# Nanobody recognition of a Streptomyces YceI-like domain

Lysines interspersed with hydrophobic residues make an awkward binding site. Their charged tips need water or a polar partner, while the nonpolar groups beside them are best buried. A surface of this kind, spread over strands and loops, was the problem posed by the lipid/polyisoprenoid-binding YceI-like domain-containing protein from Streptomyces.

Target sequence: MTVDGTWAITYQGPTGDKQADLVLSTDGTTMTGTFDGTPIDDGEIHGTEFSYTAKLTSPAKIKVKTTGTVDGDTMSGKVKAAFMTFKFSGKRKAE

Starting nanobody (VHH, 125 residues): QVQLQESGGGLVQAGGSLRLSCAASGHTFRPQLVGWFRQAPGKEREFVGAILVFFGLTSYADSVKDRFTISRDNAKNTVYLEMNNLKPEDTAVYYCAADGEISYDAPDDNSYDYWGQGTQVTVSS

Here is the predicted structure of the unmutated complex.
């Protein structure tokens, strides 16, 4: 089963858990898509493991790095942002 | 006009404490990332620590970890560097900087938009 599609992501935020959509497309080991509508950069997938970066501009200019693992219709991993590491989990959305 | 103003530098004996201030001025200027840097004579400027002001989250260089504390007073639009158990090797000009791009691995991105003029800290033995 490919990682392509839309994923409902739950992740830690400073004020509690937050939710977002992660939309992914793959071409070989290259992964592209959007996180909560923001284009991701440097997307890679190798087997069940993937990574990407993204740039946030509010409240500050922060470059984030996400790494994760797909297991069927679920995924999990970590986001490095601004001195911190946050966990996330995700479930494949229908359609 | 947007400005950062450091204060609180001076001469202190080894083992002593000093608190530096970084006051941001400008009618609407509210920096979101404030970093502290220092430069000793003949050395490159080095990262000391930083704060994400809105969240109060801090990070420190290993050389000052457990001795230095960064805090903020949002009402005064001011960030502090509290330095304890000072050592002669802490002698340097200390700079504050605001609103740069922060990397996911390190808080030392040199693209800060605003810099203070620096304040001298001298630690005598």
């Amino acid at each position: 089963m490919t990682v392509d599609g839309t994923w409902a992501i739950t992740y830690q935020g400073p004020t509690g858990d937050k939710q977002a959509d992660l939309v992914l497309s793959t071409d070989g080991t290259t992964m592209t898509g959007t996180f909560d509508g923001t284009p991701i950069d440097d997307g890679e997938i190798h087997g069940t493991e993937f990574s990407y970066t993204a740039k946030l501009t509010s409240p500050a200019k922060i470059k984030v790095k996400t790494t994760g693992t797909v297991d069927g219709d679920t995924m999990s991993g970590k986001v490095k942002a601004a001195f911190m590491t946050f966990k996330f989990s995700g479930k494949r959305k229908a359609e | 006009q947007v400005q950062l103003q450091e204060s609180g530098g001076g001469l202190v004996q080894a083992g002593g404490s000093l608190r530096l201030s970084c006051a941001a001025s400008g009618h609407t200027f509210r920096p979101q990332l404030v970093g502290w840097f220092r430069q000793a004579p003949g050395k490159e400027r080095e990262f000391v620590g930083a704060i994400l002001v809105f969240f109060g989250l801090t990070s420190y260089a290993d050389s000052v970890k457990d001795r230095f504390t960064i805090s903020r007073d949002n009402a005064k639009n001011t960030v502090y560097l509290e330095m304890n158990n000072l050592k002669p090797e802490d002698t340097a000009v200390y700079y504050c900087a605001a609103d740069g791009e922060i990397s996911y691995d390190a808080p030392d991105d040199n693209s800060y938009d605003y810099w203070g003029q620096g304040t001298q800290v001298t630690v005598s033995s």

Nothing was measured: every structure and effect described here came from a structure prediction model. Residues are numbered sequentially along each chain, not by an antibody scheme. All replacements were in the binder's complementarity-determining regions (CDRs), and each candidate was built on and compared with the current lead. The starting nanobody, the first lead, could not be placed reliably on the target, so none of its residues had known contacts.

## The CDR2 and CDR3 loops

Candidate 1 combined p.Leu57Ser in CDR2 with p.Pro107Ala in CDR3. The change was predicted to be about neutral for binding, and the lead stayed. Trimming a hydrophobic side chain and freeing a proline-constrained backbone left the binding position just as uncertain.

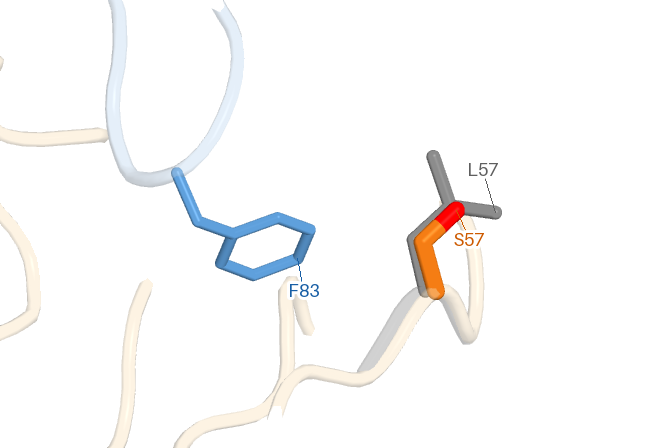
Close-up of p.Leu57Ser near target Phe83, with the old binder laid onto the new pose, the old side chain gray, the new one orange and target residues blue. Each close-up shows one of several predicted models, with close polar atoms joined by dashes; the discussion ignores those that don't recur across predictions.

Candidate 2 paired p.Phe55Arg in CDR2 with p.Asp113Tyr in CDR3. Judged against the current lead, its predicted hold on the target was looser. The pair made the binder more positive, possibly a liability near lysines, but no reliable pose supported that reading.

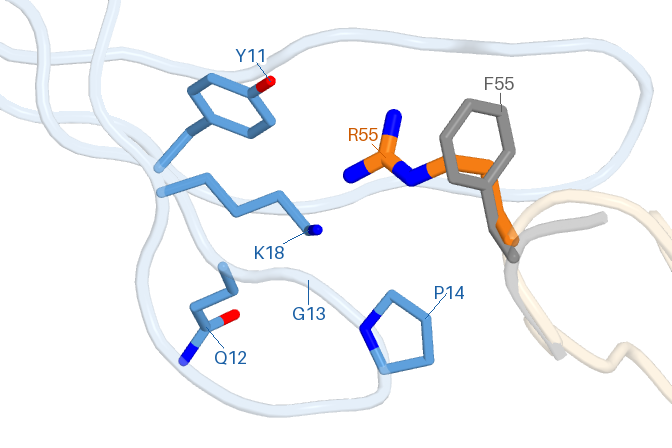
Close-up of p.Phe55Arg with target Tyr11, Gln12, Gly13, Pro14 and Lys18, the old binder laid onto the new pose.

Candidate 3 also carried p.Phe55Arg, this time with p.Tyr104Asn in CDR3. In summary, it was a predicted setback. Both aromatic rings had given way to polar groups, and with the complex unresolved, neither replacement could be singled out.

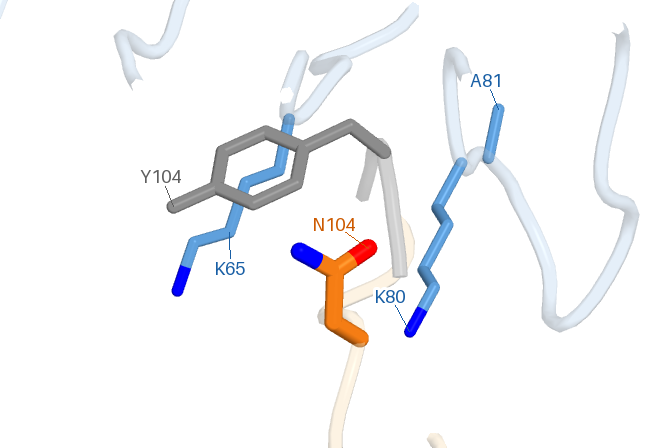
Close-up of p.Tyr104Asn with target Lys65, Lys80 and Ala81, the old binder laid onto the new pose.

In candidate 4, p.Ser59Thr added a methyl group in CDR2 and p.Tyr104Ser removed a ring from CDR3. The change was computed to hurt binding. There were no dependable contacts to explain why.

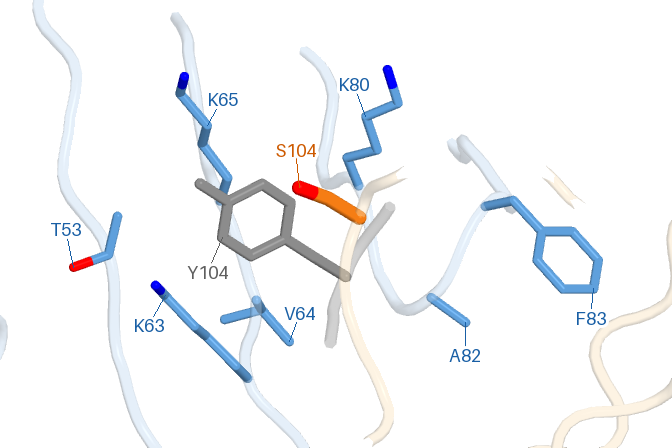
Close-up of p.Tyr104Ser with target Thr53, Lys63, Val64, Lys65, Lys80, Ala82 and Phe83.

Candidate 5 reversed a CDR3 charge with p.Glu101Arg alone. Its modelled grip was looser than the lead's. Repulsion from the target's lysines was a plausible cause, although the binder's placement remained uncertain.

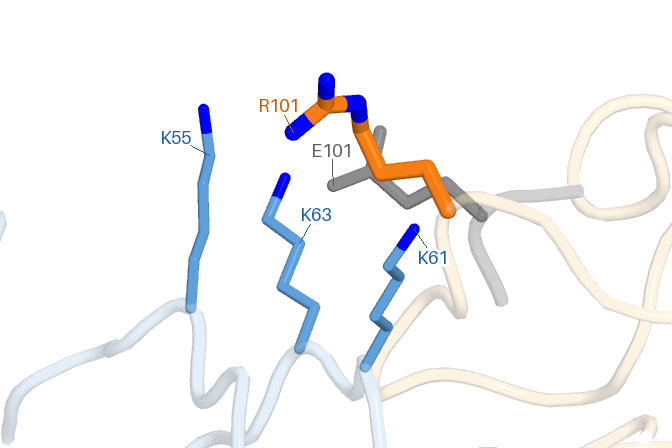
Close-up of p.Glu101Arg with target Lys55, Lys61 and Lys63.

Candidate 6 joined p.Thr58Val, which exchanged a CDR2 hydroxyl for a methyl, to the bulkier ring of p.Tyr104Trp. The prediction amounted to a setback. Extra nonpolar surface at these positions did not settle the binder on the target.

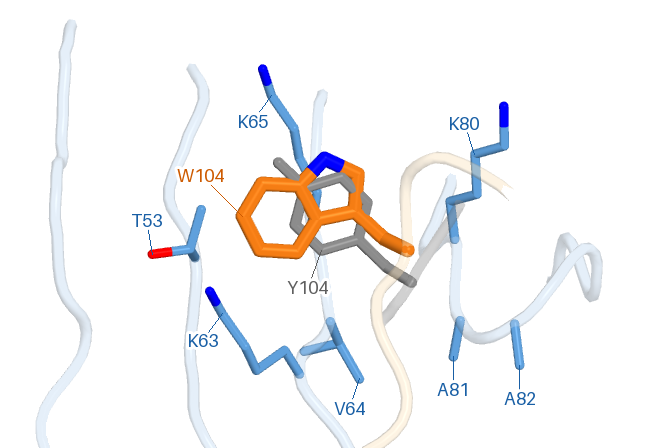
Close-up of p.Tyr104Trp with target Thr53, Lys63, Val64, Lys65, Lys80, Ala81 and Ala82.

Candidate 7 tested p.Tyr104Gln by itself. This change was predicted to hurt binding. No trustworthy pose emerged, but a flexible amide appeared to be a poor substitute for the largely nonpolar ring.

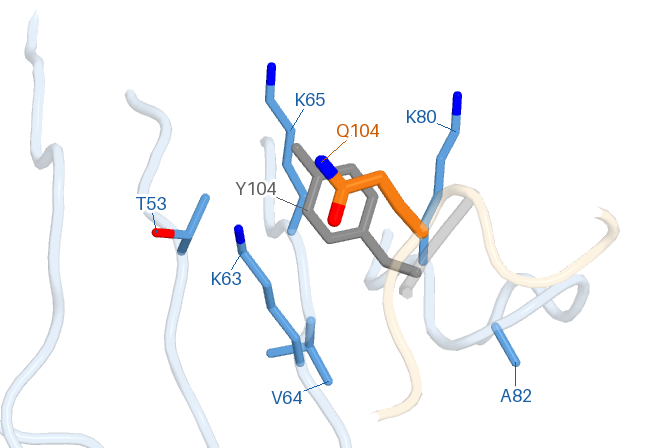
Close-up of p.Tyr104Gln with target Thr53, Lys63, Val64, Lys65, Lys80 and Ala82.

Candidate 8 put an acid at the same position, p.Tyr104Glu. Against the current lead, its computed hold was looser, again without a clear pose. Negative charge was evidently not useful at every position, even against a lysine-rich target.

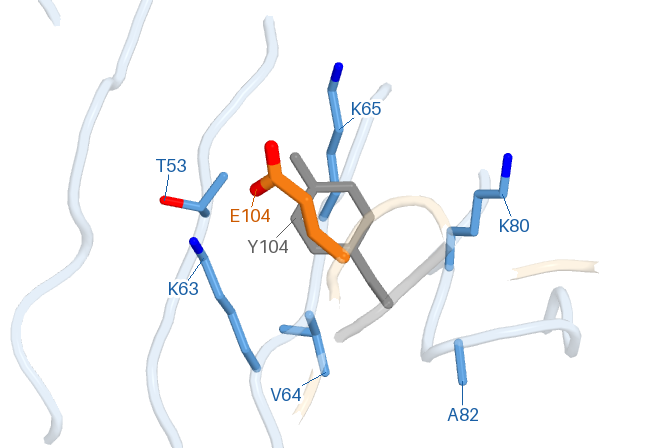
Close-up of p.Tyr104Glu with target Thr53, Lys63, Val64, Lys65, Lys80 and Ala82.

Candidate 9 shortened two side chains while keeping their character, through p.Phe55Val and p.Glu101Asp. The modelled result was a setback. Lost reach at either position might have mattered, but no contacts could be assigned.

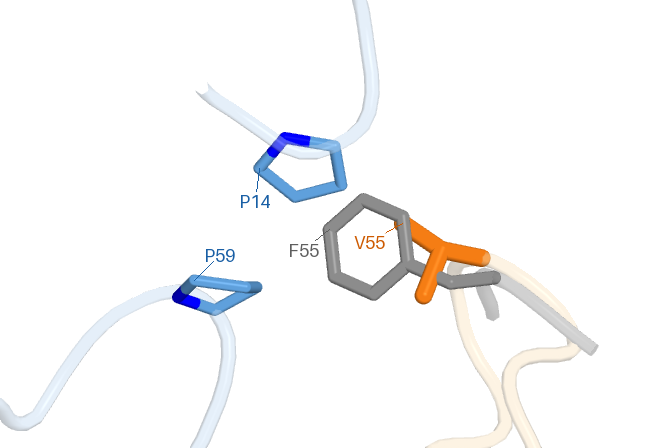
Close-up of p.Phe55Val with target Pro14 and Pro59.

## CDR1 and its neighbouring loops

Candidate 10 introduced an acid into CDR1 with p.Gln32Glu and a hydroxyl into CDR2 with p.Phe55Tyr. Together they were expected to hurt binding. The pose stayed uncertain, and the two effects could not be separated.

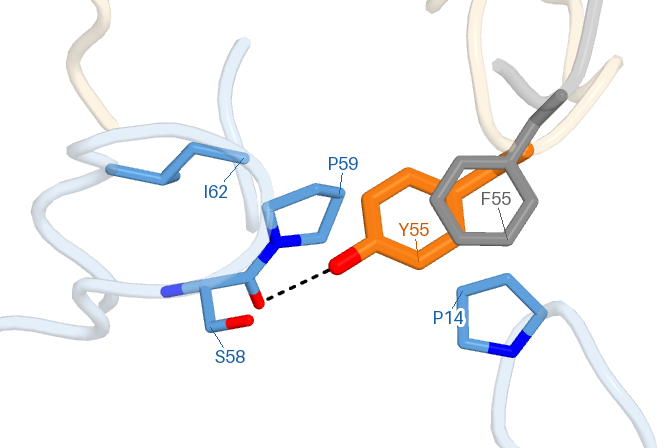
Close-up of p.Phe55Tyr with target Pro14, Ser58, Pro59 and Ile62.

Candidate 11 added aromatic rings to CDR3 through p.Ser103Phe and p.Asp113Tyr. Its predicted hold was looser than that of the lead, which was still the starting nanobody. The model offered no credible interface to account for this.

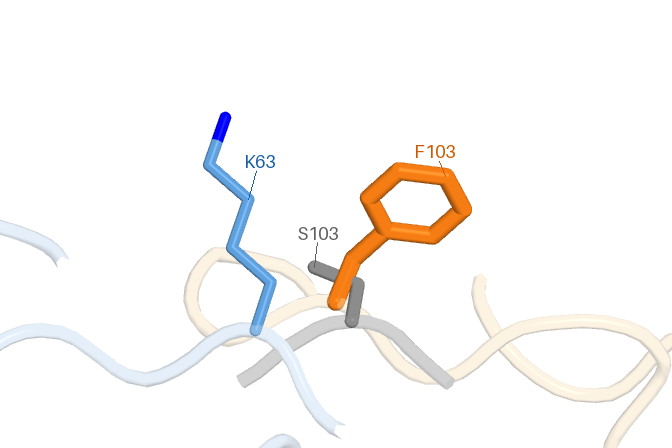
Close-up of p.Ser103Phe with target Lys63.

Candidate 12 combined p.Leu52Val in CDR2 with p.Ser103Pro in CDR3, neither old residue having an established contact. The prediction was an improvement, and this became the current lead. The binder now had a defined pose, with Val52 resting against target Phe83 and Met84, and the backbone of Pro103 hydrogen-bonded to that of target Ala82. Proline may have held CDR3 in a shape suited to backbone pairing, and the shorter valine may have fitted the hydrophobic patch better. Neither was tested alone.

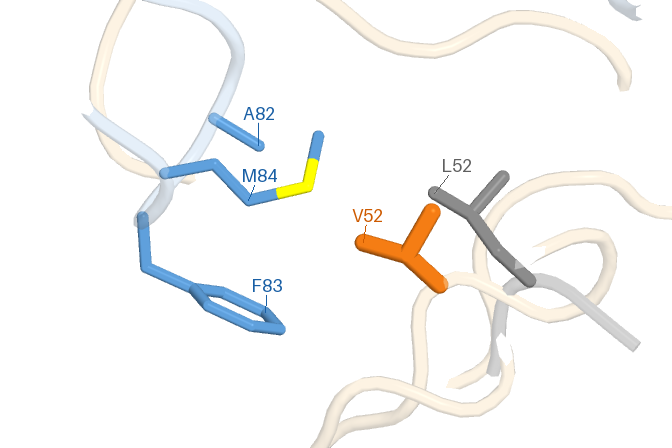
Close-up of p.Leu52Val with target Ala82, Phe83 and Met84.

## The target segment from Ala60 to Lys65

Candidate 13 carried p.Phe55Lys and p.Ile102Gln. In the lead, binder Phe55 lay against target Pro14, Ile62 and Met84. Binder Ile102 touched target Ile62 and Ala81 and formed backbone hydrogen bonds with target Lys61 and Lys63. The change was predicted to hurt binding severely, and the lead was kept. The defined pose disappeared. Both old side chains had covered nonpolar surface around target Ile62, where burying a charge or an amide would probably be costly, though their separate shares were unknown.

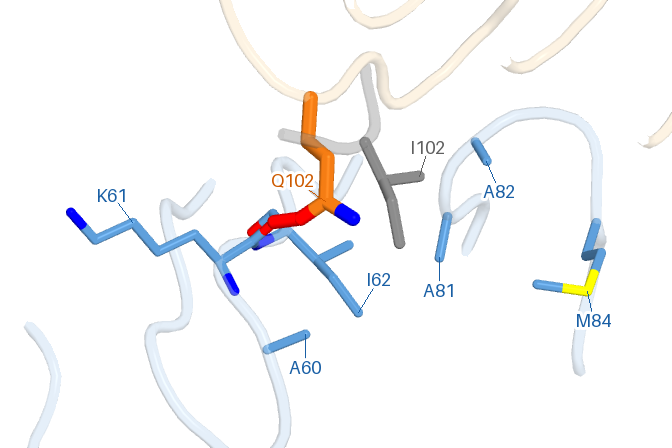
Close-up of p.Ile102Gln with target Ala60, Lys61, Ile62, Ala81, Ala82 and Met84.

Candidate 14 made only p.Gln32Glu, at a glutamine that just grazed target Ala60. Judged against the current lead, its modelled hold was firmer, and it took over as lead. Glu32 settled against target Ala60 and hydrogen-bonded to the backbone of target Lys61, while binder Ile102 gained contact with target Met84. A carboxylate is a strong acceptor for a backbone NH, and the nearby positive charges may have helped. The same replacement had been part of candidate 10's predicted setback, but there it came with p.Phe55Tyr in a binder lacking a settled pose.

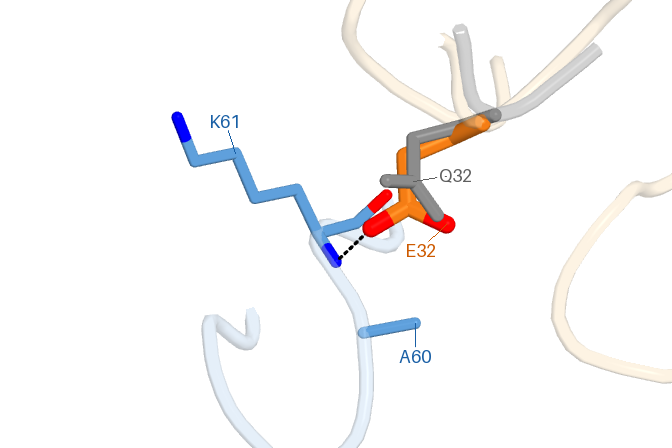
Close-up of p.Gln32Glu with target Ala60 and Lys61.

Candidate 15 combined p.Leu57Ser with p.Tyr104Ile. Binder Leu57 had touched target Met84. Binder Tyr104 had stretched across target Thr53, Lys63, Val64 and Lys65, with a hydrogen bond to target Lys55 and a backbone one to target Ala82. In summary, the pair was a predicted improvement and became the current lead.

Ser57 still met target Met84. Ile104 kept target Thr53, Lys63, Val64 and the backbone bond to Ala82, but gave up Lys55 and Lys65. Elsewhere, binder Phe54 gained contact with target Pro14, binder Phe55 with target Phe86, and binder Glu101 with target Lys63. Binder Ile102 lost target Met84, binder Pro103 lost its packing against target Ala82, and binder Asp105 lost a salt bridge to target Lys65.

A compact hydrophobic residue at 104 may have let the loops reseat while still covering the strand, unlike the polar residues or large tryptophan tried earlier. However, those were tested on the starting nanobody, and the contribution of Ser57 was not isolated.

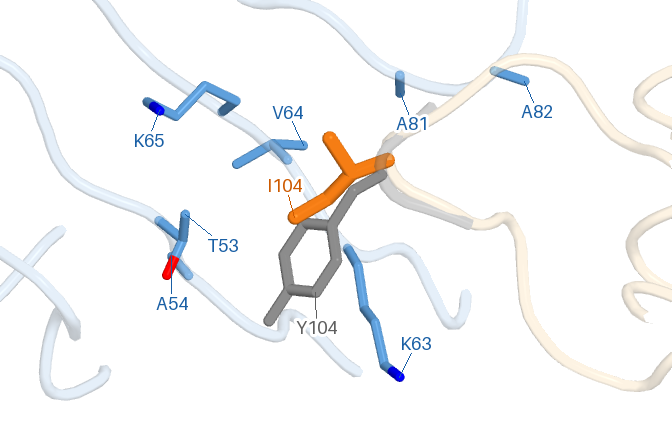
Close-up of p.Tyr104Ile with target Thr53, Ala54, Lys63, Val64, Lys65, Ala81 and Ala82.

## The target loops around Phe83 and Pro14

Candidate 16 paired p.Ile51Pro with p.Pro107Leu. Binder Ile51 only brushed target Phe83, whereas binder Pro107 sat against target Ala82 and Phe83. The change was computed to hurt binding badly, and the lead stood. The binder could no longer be placed with confidence. Adding a proline at the base of CDR2 and removing one from CDR3 could each have altered a loop's shape.

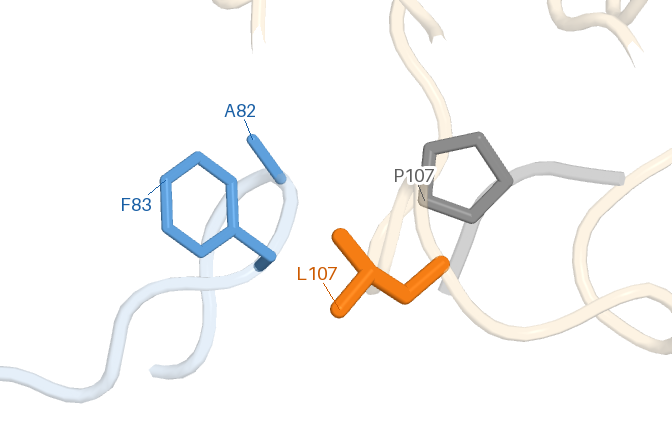
Close-up of p.Pro107Leu with target Ala82 and Phe83.

Candidate 17 carried p.Phe54Arg and p.Asp109Pro. Binder Phe54 covered target Pro14, Pro59 and Ala60, while binder Asp109 had no persistent contact. Against the current lead, the predicted hold was far looser. Arg54 retained only target Ala60, and Pro109 made no lasting contact. Binder Glu32 lost its hold on target Ala60 and Lys61, and binder Phe55 left target Met84, although binder Ala106 reached target Ala82. Aromatic rings stack well against prolines, so losing the phenylalanine was a likely cause, but Pro109 might also have distorted CDR3.

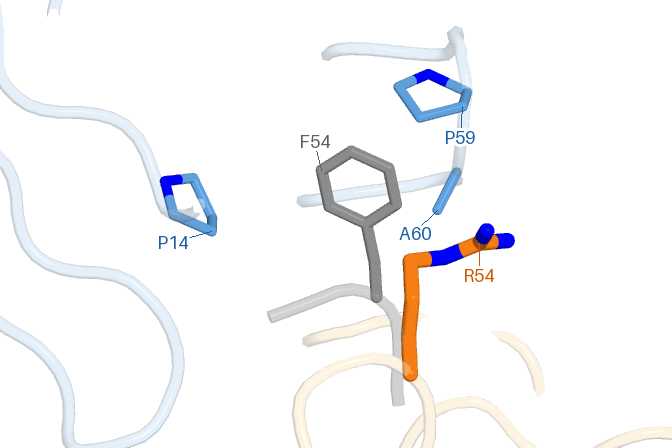
Close-up of p.Phe54Arg with target Pro14, Pro59 and Ala60.

Candidate 18 combined p.Ser57Arg, at the serine touching target Met84, with p.Pro107Ser, at the proline against target Ala82 and Phe83. The modelled outcome was a large setback. Arg57 reached both target Phe83 and Met84, but Ser107 had no stable contact. Binder Ala106 again met target Ala82, while binder Glu32 lost target Ala60 and Lys61, and binder Glu101 lost its packing against target Lys63. These distant losses suggested a shift across the interface that the arginine's extra reach did not offset.

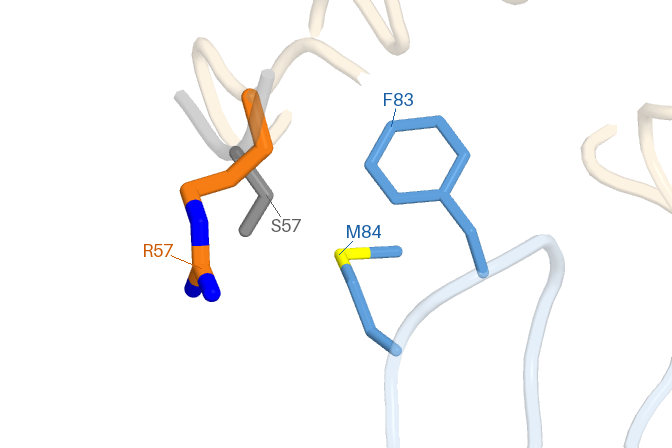
Close-up of p.Ser57Arg with target Phe83 and Met84.

Candidate 19 replaced that same proline, the partner of target Ala82 and Phe83, with p.Pro107Ile alone. The change was predicted to hurt binding greatly and was not kept. Ile107 made no steady contact. Binder Ala106 moved onto target Ala82 and Phe83, and binder Ile102 onto target Ala81, while Glu32 and Glu101 lost the same contacts as in candidate 18.

Since isoleucine is also hydrophobic, the proline's ring shape and backbone constraint were probably what mattered. That fitted the leucine and serine candidates too. The alanine in candidate 1 may have been tolerated because that binder had no settled pose to lose.

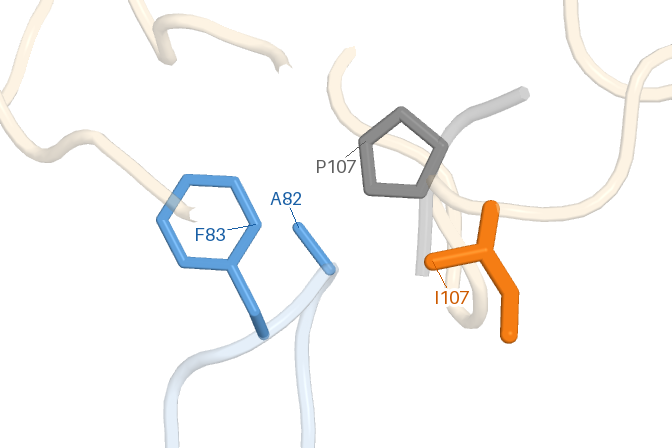
Close-up of p.Pro107Ile with target Ala82 and Phe83.

## The interface as a whole

The best design was candidate 15, carrying p.Gln32Glu, p.Leu52Val, p.Leu57Ser, p.Ser103Pro and p.Tyr104Ile. It was predicted to bind far better than the starting nanobody, though its interface was modelled with only moderate confidence.

Final sequence: QVQLQESGGGLVQAGGSLRLSCAASGHTFRPELVGWFRQAPGKEREFVGAIVVFFGSTSYADSVKDRFTISRDNAKNTVYLEMNNLKPEDTAVYYCAADGEIPIDAPDDNSYDYWGQGTQVTVSS

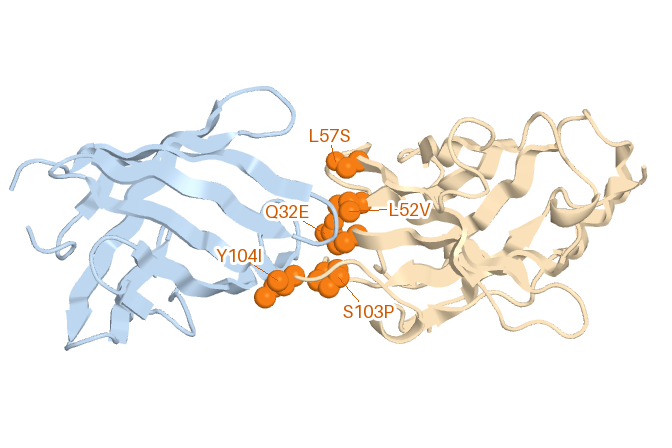
The whole final complex, with the target pale blue, the binder pale orange and the side chains that differ from the start as orange spheres.

The predictions favored a hydrophobic centre held in place by backbone pairing. In CDR3, binder Ile102 bonded to the backbone of target Lys61 and Lys63, and binder Pro103 and Ile104 to that of target Ala82. Compact nonpolar side chains suited 102 and 104, and Pro107 supplied a rigid ring against target Ala82 and Phe83. In CDR2, the phenylalanines at 54 and 55 covered target Pro14, Pro59, Ile62, Met84 and Phe86 between them, while the smaller Val52, Ser57 and Ser59 lined target Phe83 and Met84.

Around that centre, the predictions favored acids with specific partners: binder Glu32 at the backbone of target Lys61, and binder Glu101 and Asp105 in salt bridges with target Lys63 and Lys80, respectively. They disfavored replacing Pro107 in the settled interface, reversing the charge at 101, and putting glutamine or glutamate at 104. On the weaker evidence of paired replacements, they also argued against positive charge at binder positions 54, 55 and 57 and a polar side chain at 102.